The target is a DUF6894 family protein from an unclassified Methylobacterium, and the sequence used may represent a single domain of it.

Target sequence: MRYFFDVHAGSLSDWDDVGIFVKDLDDAVSHATYMLAVVLGDIDRLGGDRHAVIMIRDSSGIPIATVKGHGREEPRVIFSLRR

The binder is a nanobody (VHH) of 126 residues.

Starting sequence: QVQLVESGGGLVQAGGSLRLSCAASGNIGRFGQMGWYRQTPGSQRELVATILDINRNSAGNTNYVDSVKGRFTISGDNAKNTVYLQMSSLKPEDTAVYYCNLVALIGEIFKLKSYWGQGTQVTVSS

Co-folded model of the target and the binder:
Amino acid sequence: MRYFFDVHAGSLSDWDDVGIFVKDLDDAVSHATYMLAVVLGDIDRLGGDRHAVIMIRDSSGIPIATVKGHGREEPRVIFSLRR
Amino acid sequence: QVQLVESGGGLVQAGGSLRLSCAASGNIGRFGQMGWYRQTPGSQRELVATILDINRNSAGNTNYVDSVKGRFTISGDNAKNTVYLQMSSLKPEDTAVYYCNLVALIGEIFKLKSYWGQGTQVTVSS
Repeated sequence: MRYFFDVHAGSLSDWDDVGIFVKDLDDAVSHATYMLAVVLGDIDRLGGDRHAVIMIRDSSGIPIATVKGHGREEPRVIFSLRR
Repeated sequence: QVQLVESGGGLVQAGGSLRLSCAASGNIGRFGQMGWYRQTPGSQRELVATILDINRNSAGNTNYVDSVKGRFTISGDNAKNTVYLQMSSLKPEDTAVYYCNLVALIGEIFKLKSYWGQGTQVTVSS
């Protein structure tokens, strides 16, 4: 499955128009969590506030999950579930 | 600047084996999925195998198209920024140009970028 990973960090918002092939949504979340750690590490080295969000979109471009990083807390994963 | 160099293609008899290599050089960032795609004339490039994040300290996740499962194995060498495709039990249907792909988070912008190699021909004779 192909998923897209948009990055939001401070004033930066970067749309992913490439995407990454992974097995399923669980793997996409694992990928986004690692990507978040890289982004937060870069922010930390530049002296910024450790705050970033990775938005996961499915193959149709629809947001289906978000991975949020704040400070030194564990990342929070939020799924876009509808009743 | 990222460069991908494929090697290991060639002519092989059906039932034979080949090992493709793809070495990434230049500023490949701290993160990347690498993979192999293949294309025959008149067709779209199709996914063959991917390995997630060969630069990460954890074991990589692999993914395969169904037609190669059990026959092809993708692996990586983090120290060399290189990915391999071990192809076994080759069939004439595997004849194609095989392309290496890198998707990476590069530089100070937080955007994924995609890079392609030039391709290496694999020909499987019956």

The site combines a helical face of the target, running from His31 to Arg45, with neighbouring strands and a loop that includes Trp15, Asp16, Asp17 and Val18. Numbering is sequential along each chain and follows no antibody scheme. All structures and outcomes are computed, so every statement about binding is a prediction from a modeled interface. Each mutant is compared with the parent sequence, meaning the best design up to that point.

## E108G in CDR3

E108G is predicted to be neutral. Neither the binder's glutamate nor the glycine replacing it keeps a consistent contact with the target, so the acidic side chain appears dispensable. The parent sequence is retained.

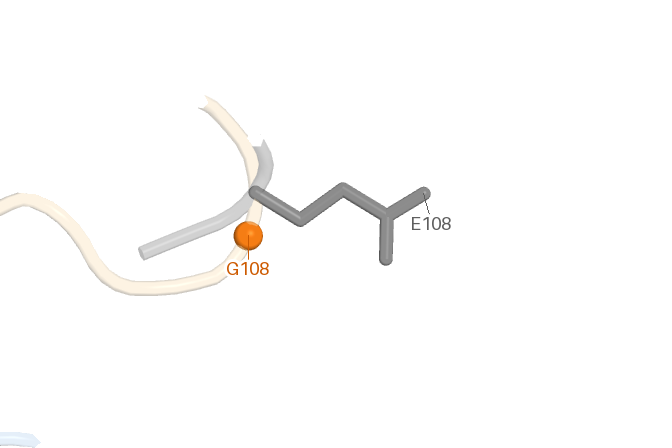
The E108G substitution, with no target residue near enough to draw; close-ups show the old side chain in gray, the new in orange and target residues in blue. Each close-up shows one of several predicted models, with close polar atoms joined by dashes; some don't hold up in repeat predictions, and the text doesn't count them.

## D53N in CDR2

The D53N mutant ranks level with the parent sequence and is set aside. Binder Asp53 rests against target Tyr34, whereas the uncharged asparagine has no lasting partner. Binder Leu112 also loses touch with target Phe5, but neither loss carries an evident cost.

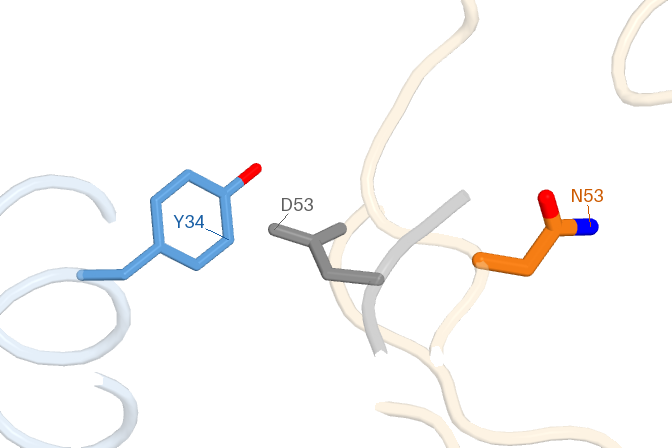
D53N beside target Tyr34.

## F31R in CDR1

F31R is predicted to be deleterious and is rejected. The binder's phenylalanine lies against target Ile20, His31 and Tyr34, while the arginine mutant cannot be placed reliably on the target. A charged, flexible side chain is probably a poor match for this largely nonpolar patch.

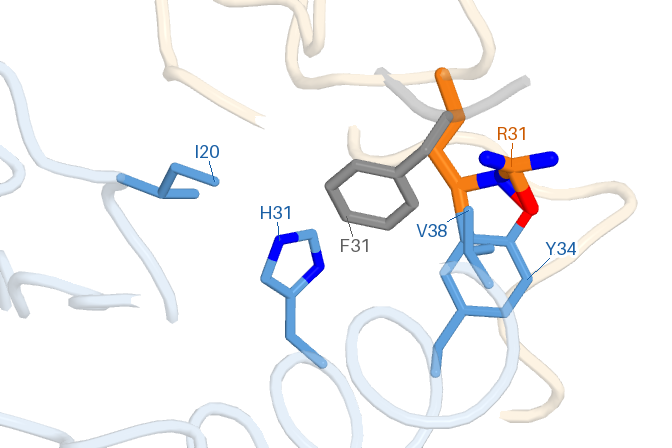
F31R with target Ile20, His31, Tyr34 and Val38.

## F110L in CDR3

F110L leaves the ranking essentially unchanged and is not adopted. Binder Phe110 occupies a pocket lined by target Val7, Ala9, Leu12, Val39, Asp42 and Ile43, of which the smaller leucine reaches only Val39. The contacts do not explain why so much lost packing is tolerated.

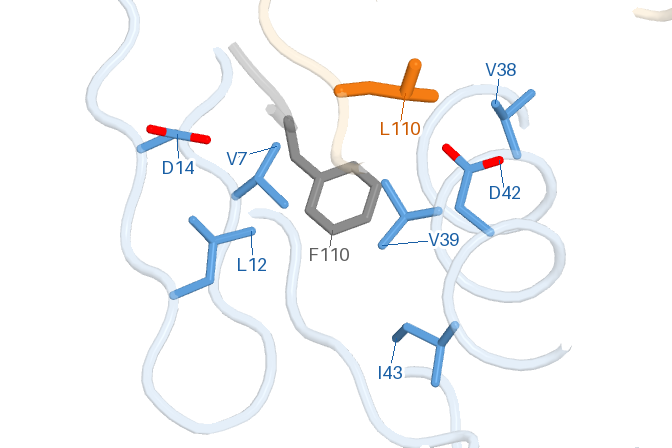
F110L among target Val7, Leu12, Asp14, Val38, Val39, Asp42 and Ile43.

## I109L in CDR3

The predicted effect of I109L is neutral, and the parent sequence stands. Binder Ile109 only grazes target Asp14, and leucine makes an equally marginal approach to target Leu12. Binder Leu112 again parts from target Phe5 without an apparent penalty.

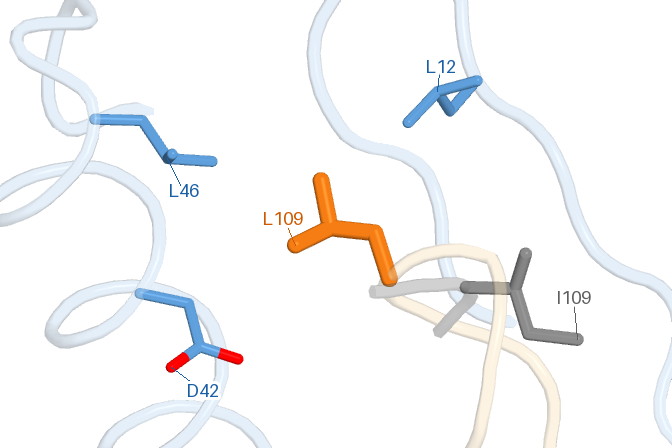
I109L near target Leu12, Asp42 and Leu46.

## V103S in CDR3

The V103S mutant ranks worse and is discarded. Binder Val103 sits against target Val18 and Ile20, and with serine the model finds no dependable binding arrangement. The small, polar side chain presumably fails to cover these hydrophobic residues.

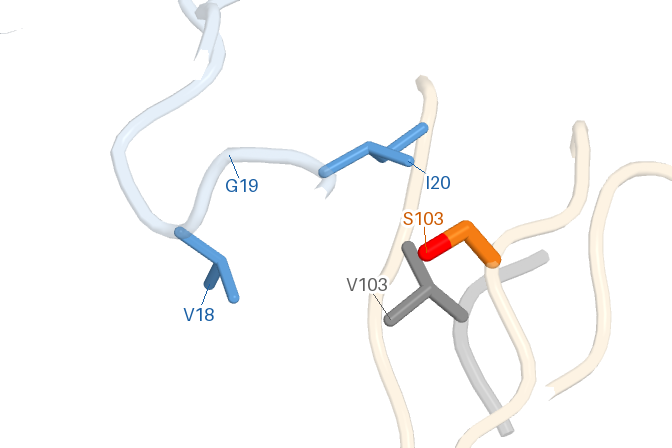
V103S opposite target Val18, Gly19 and Ile20.

## K111R in CDR3

K111R is predicted to be neutral and is not kept. Binder Lys111 lies along target Asp14, hydrogen-bonds to the backbone of Trp15 and forms a salt bridge with Asp17. Arginine preserves only the Asp14 contact, although its positive charge may still suit this acidic stretch.

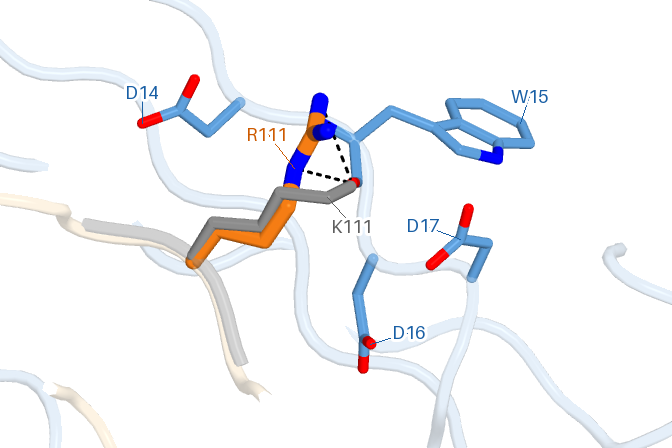
K111R alongside target Asp14, Trp15, Asp16 and Asp17.

## F110H in CDR3

With F110H the ranking stays about the same, so phenylalanine remains. Histidine still touches target Val7, Val39 and Asp42 and adds a hydrogen bond to Asp42, but gives up Ala9, Leu12 and Ile43. Binder Arg30 also leaves target Val38. The new polar interaction may offset the reduced packing.

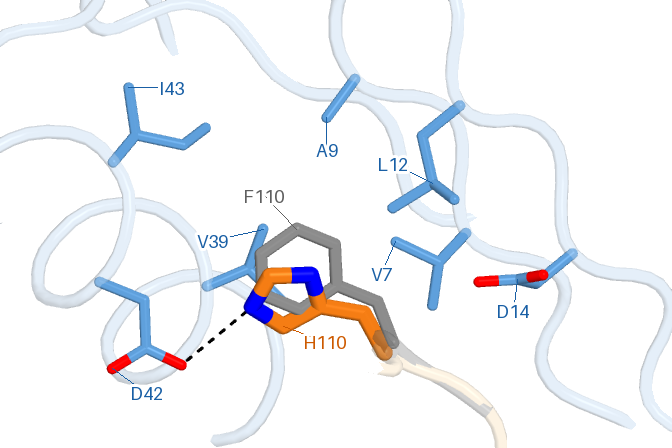
F110H among target Val7, Ala9, Leu12, Asp14, Val39, Asp42 and Ile43.

## D53P in CDR2

D53P is predicted to be neutral and is not carried forward. Like asparagine, proline lacks the aspartate's steady contact with target Tyr34. Tolerance of such different replacements suggests that binder position 53 contributes little in this background.

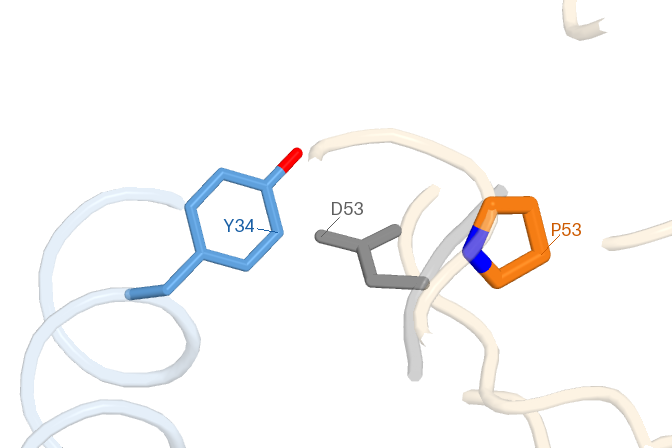
D53P beside target Tyr34.

## I109T in CDR3

The I109T mutant ranks better and becomes the parent sequence. Threonine, like isoleucine, merely brushes target Asp14, so direct contacts do not explain the gain. A small polar residue may suit this peripheral position. Binder Arg30 also no longer lies near the similarly charged target Arg45, which could relieve some repulsion.

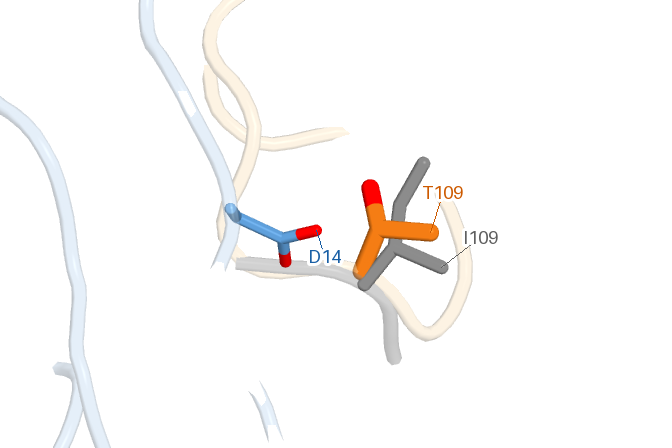
I109T near target Asp14.

## S114Y in CDR3

S114Y is predicted to be strongly deleterious and is rejected. Binder Ser114 fits against target Val18, whereas the tyrosine mutant yields no trustworthy model of the complex. The likeliest inference is that there is too little room beside the target loop for an aromatic ring.

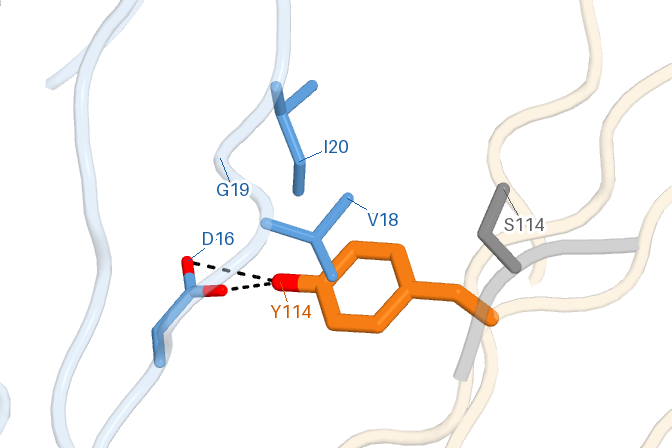
S114Y opposite target Asp16, Val18, Gly19 and Ile20.

## F31L in CDR1

F31L ranks alongside the parent sequence, which is retained. Binder Phe31 now contacts target His31, Tyr34 and Met35, and leucine keeps these while adding Val38. Elsewhere, binder Asp53 gains a hydrogen bond to target Tyr34, and binder Arg30 loses its packing against target Asp42. Taken with F31R, this suggests that the position needs hydrophobic bulk but not necessarily a ring.

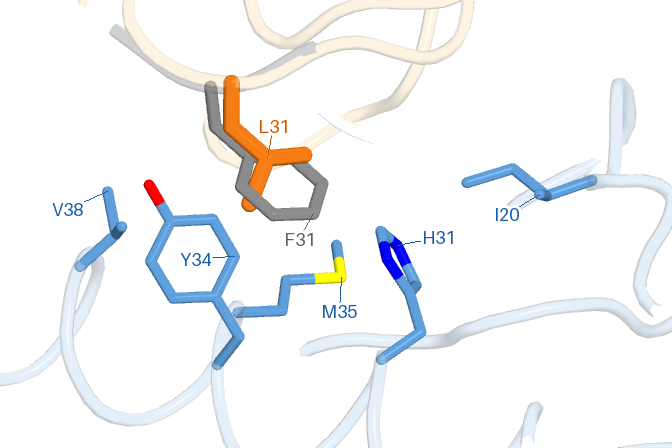
F31L with target Ile20, His31, Tyr34, Met35 and Val38.

## I54K in CDR2

The I54K substitution is predicted to be neutral and is left out. Neither isoleucine nor lysine engages the target consistently, which probably explains why adding a charge here matters so little.

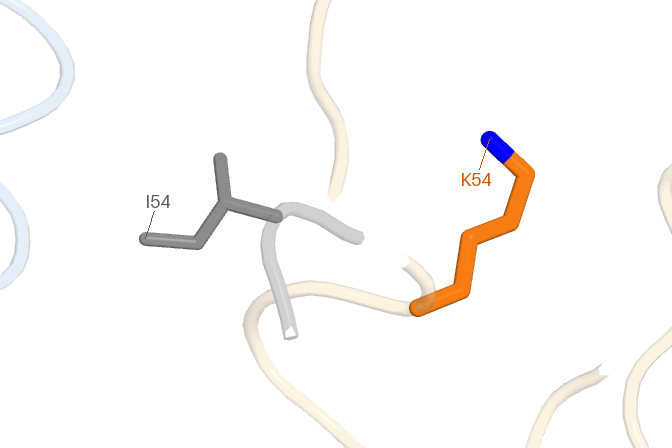
I54K, with the old binder superimposed on the new pose and no target residue near enough to draw.

## F110L in the Thr109 background

Applied to the current parent sequence, F110L ranks worse and is discarded. Leucine retains target Val7, Leu12 and Val39, but loses Asp42, Ile43 and the backbone hydrogen bond that Phe110 now makes with Asp14. Packing also lapses between binder Arg30 and target Asp42, and between binder Leu112 and target Asp16. Leucine may underfill the pocket, but its earlier neutrality shows that any cost depends on context.

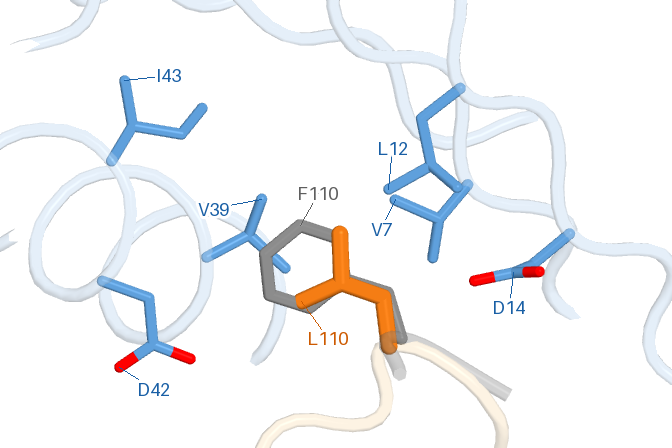
F110L in the Thr109 background, among target Val7, Leu12, Asp14, Val39, Asp42 and Ile43.

## L52F in CDR2

L52F is predicted to be beneficial and joins I109T in the parent sequence. Binder Leu52 touches only target His31, whereas phenylalanine also reaches Tyr34, plausibly because its broad ring covers more of the helical face. Binder Asp53 gains a hydrogen bond to target Tyr34 as well, although the same bond accompanied the neutral F31L and may not account for the improvement.

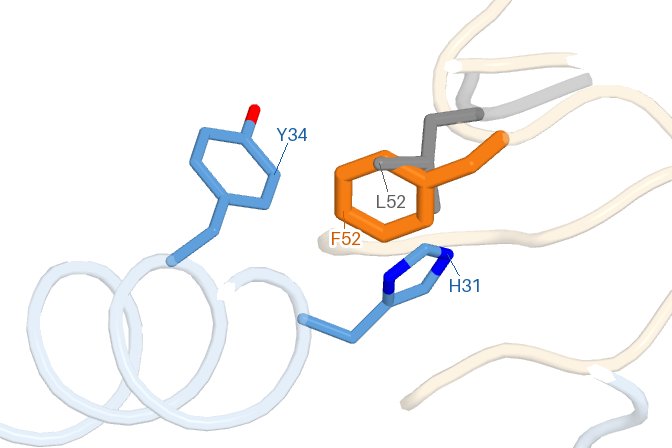
L52F against target His31 and Tyr34.

## F110W in CDR3

The F110W mutant ranks better and becomes the parent sequence. Tryptophan preserves the phenylalanine's contacts with target Val7, Leu12, Val39, Asp42 and Ile43, together with the backbone hydrogen bond to Asp14. It also reaches Ala9 and hydrogen-bonds to Asp42. The indole thus appears to combine the packing of phenylalanine with the polar interaction seen for histidine. The gain comes even though binder Arg30 stops packing against target Asp42 and returns to the vicinity of target Arg45.

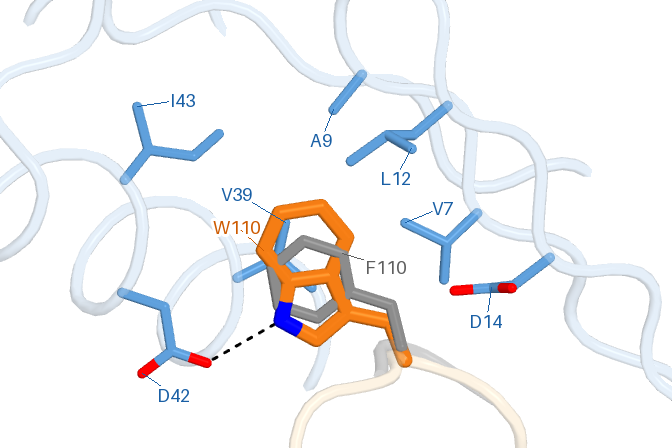
F110W among target Val7, Ala9, Leu12, Asp14, Val39, Asp42 and Ile43.

## The resulting design

The best design carries L52F, I109T and F110W. It ranks far better than the starting nanobody, and its interface is predicted with moderate confidence.

Final sequence: QVQLVESGGGLVQAGGSLRLSCAASGNIGRFGQMGWYRQTPGSQRELVATIFDINRNSAGNTNYVDSVKGRFTISGDNAKNTVYLQMSSLKPEDTAVYYCNLVALIGETWKLKSYWGQGTQVTVSS

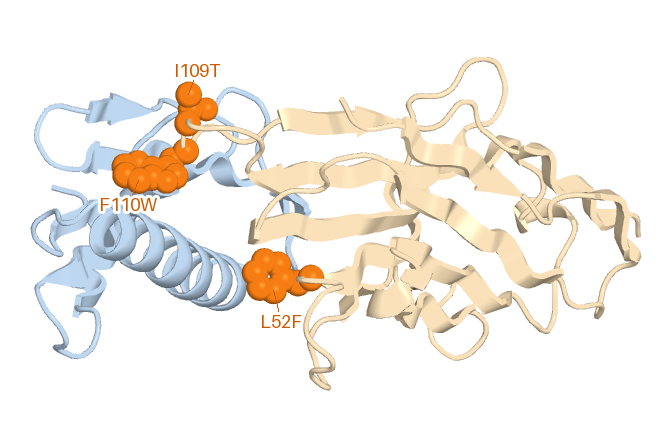
The whole final complex, with the target in pale blue, the binder in pale orange and side chains that differ from the start as orange spheres.

## What the target asks of a binder

The predictions favor a large aromatic residue at binder position 110, with tryptophan the best of those tried, filling the hydrophobic pocket and hydrogen-bonding to target Asp42. Against the helical face around target Tyr34, they favor phenylalanine over leucine at position 52 and accept either at position 31. Near target Val18, they favor nonpolar valine at 103 and small serine at 114. Threonine is preferred at the peripheral position 109, for reasons that remain uncertain.

Other modeled contacts include those of binder Arg30 with target Asp42, binder Gln33 and Leu47 with target Phe21, and binder Leu105 and Leu112 with target Met35, but these positions are untested. Binder position 111 accepts lysine or arginine beside the acidic loop, while 53, 54 and 108 tolerate the substitutions tried.

The predictions argue against a positive charge at 31, a small polar residue at 103, leucine at 110 alongside Thr109 and, most strongly, a bulky ring at 114.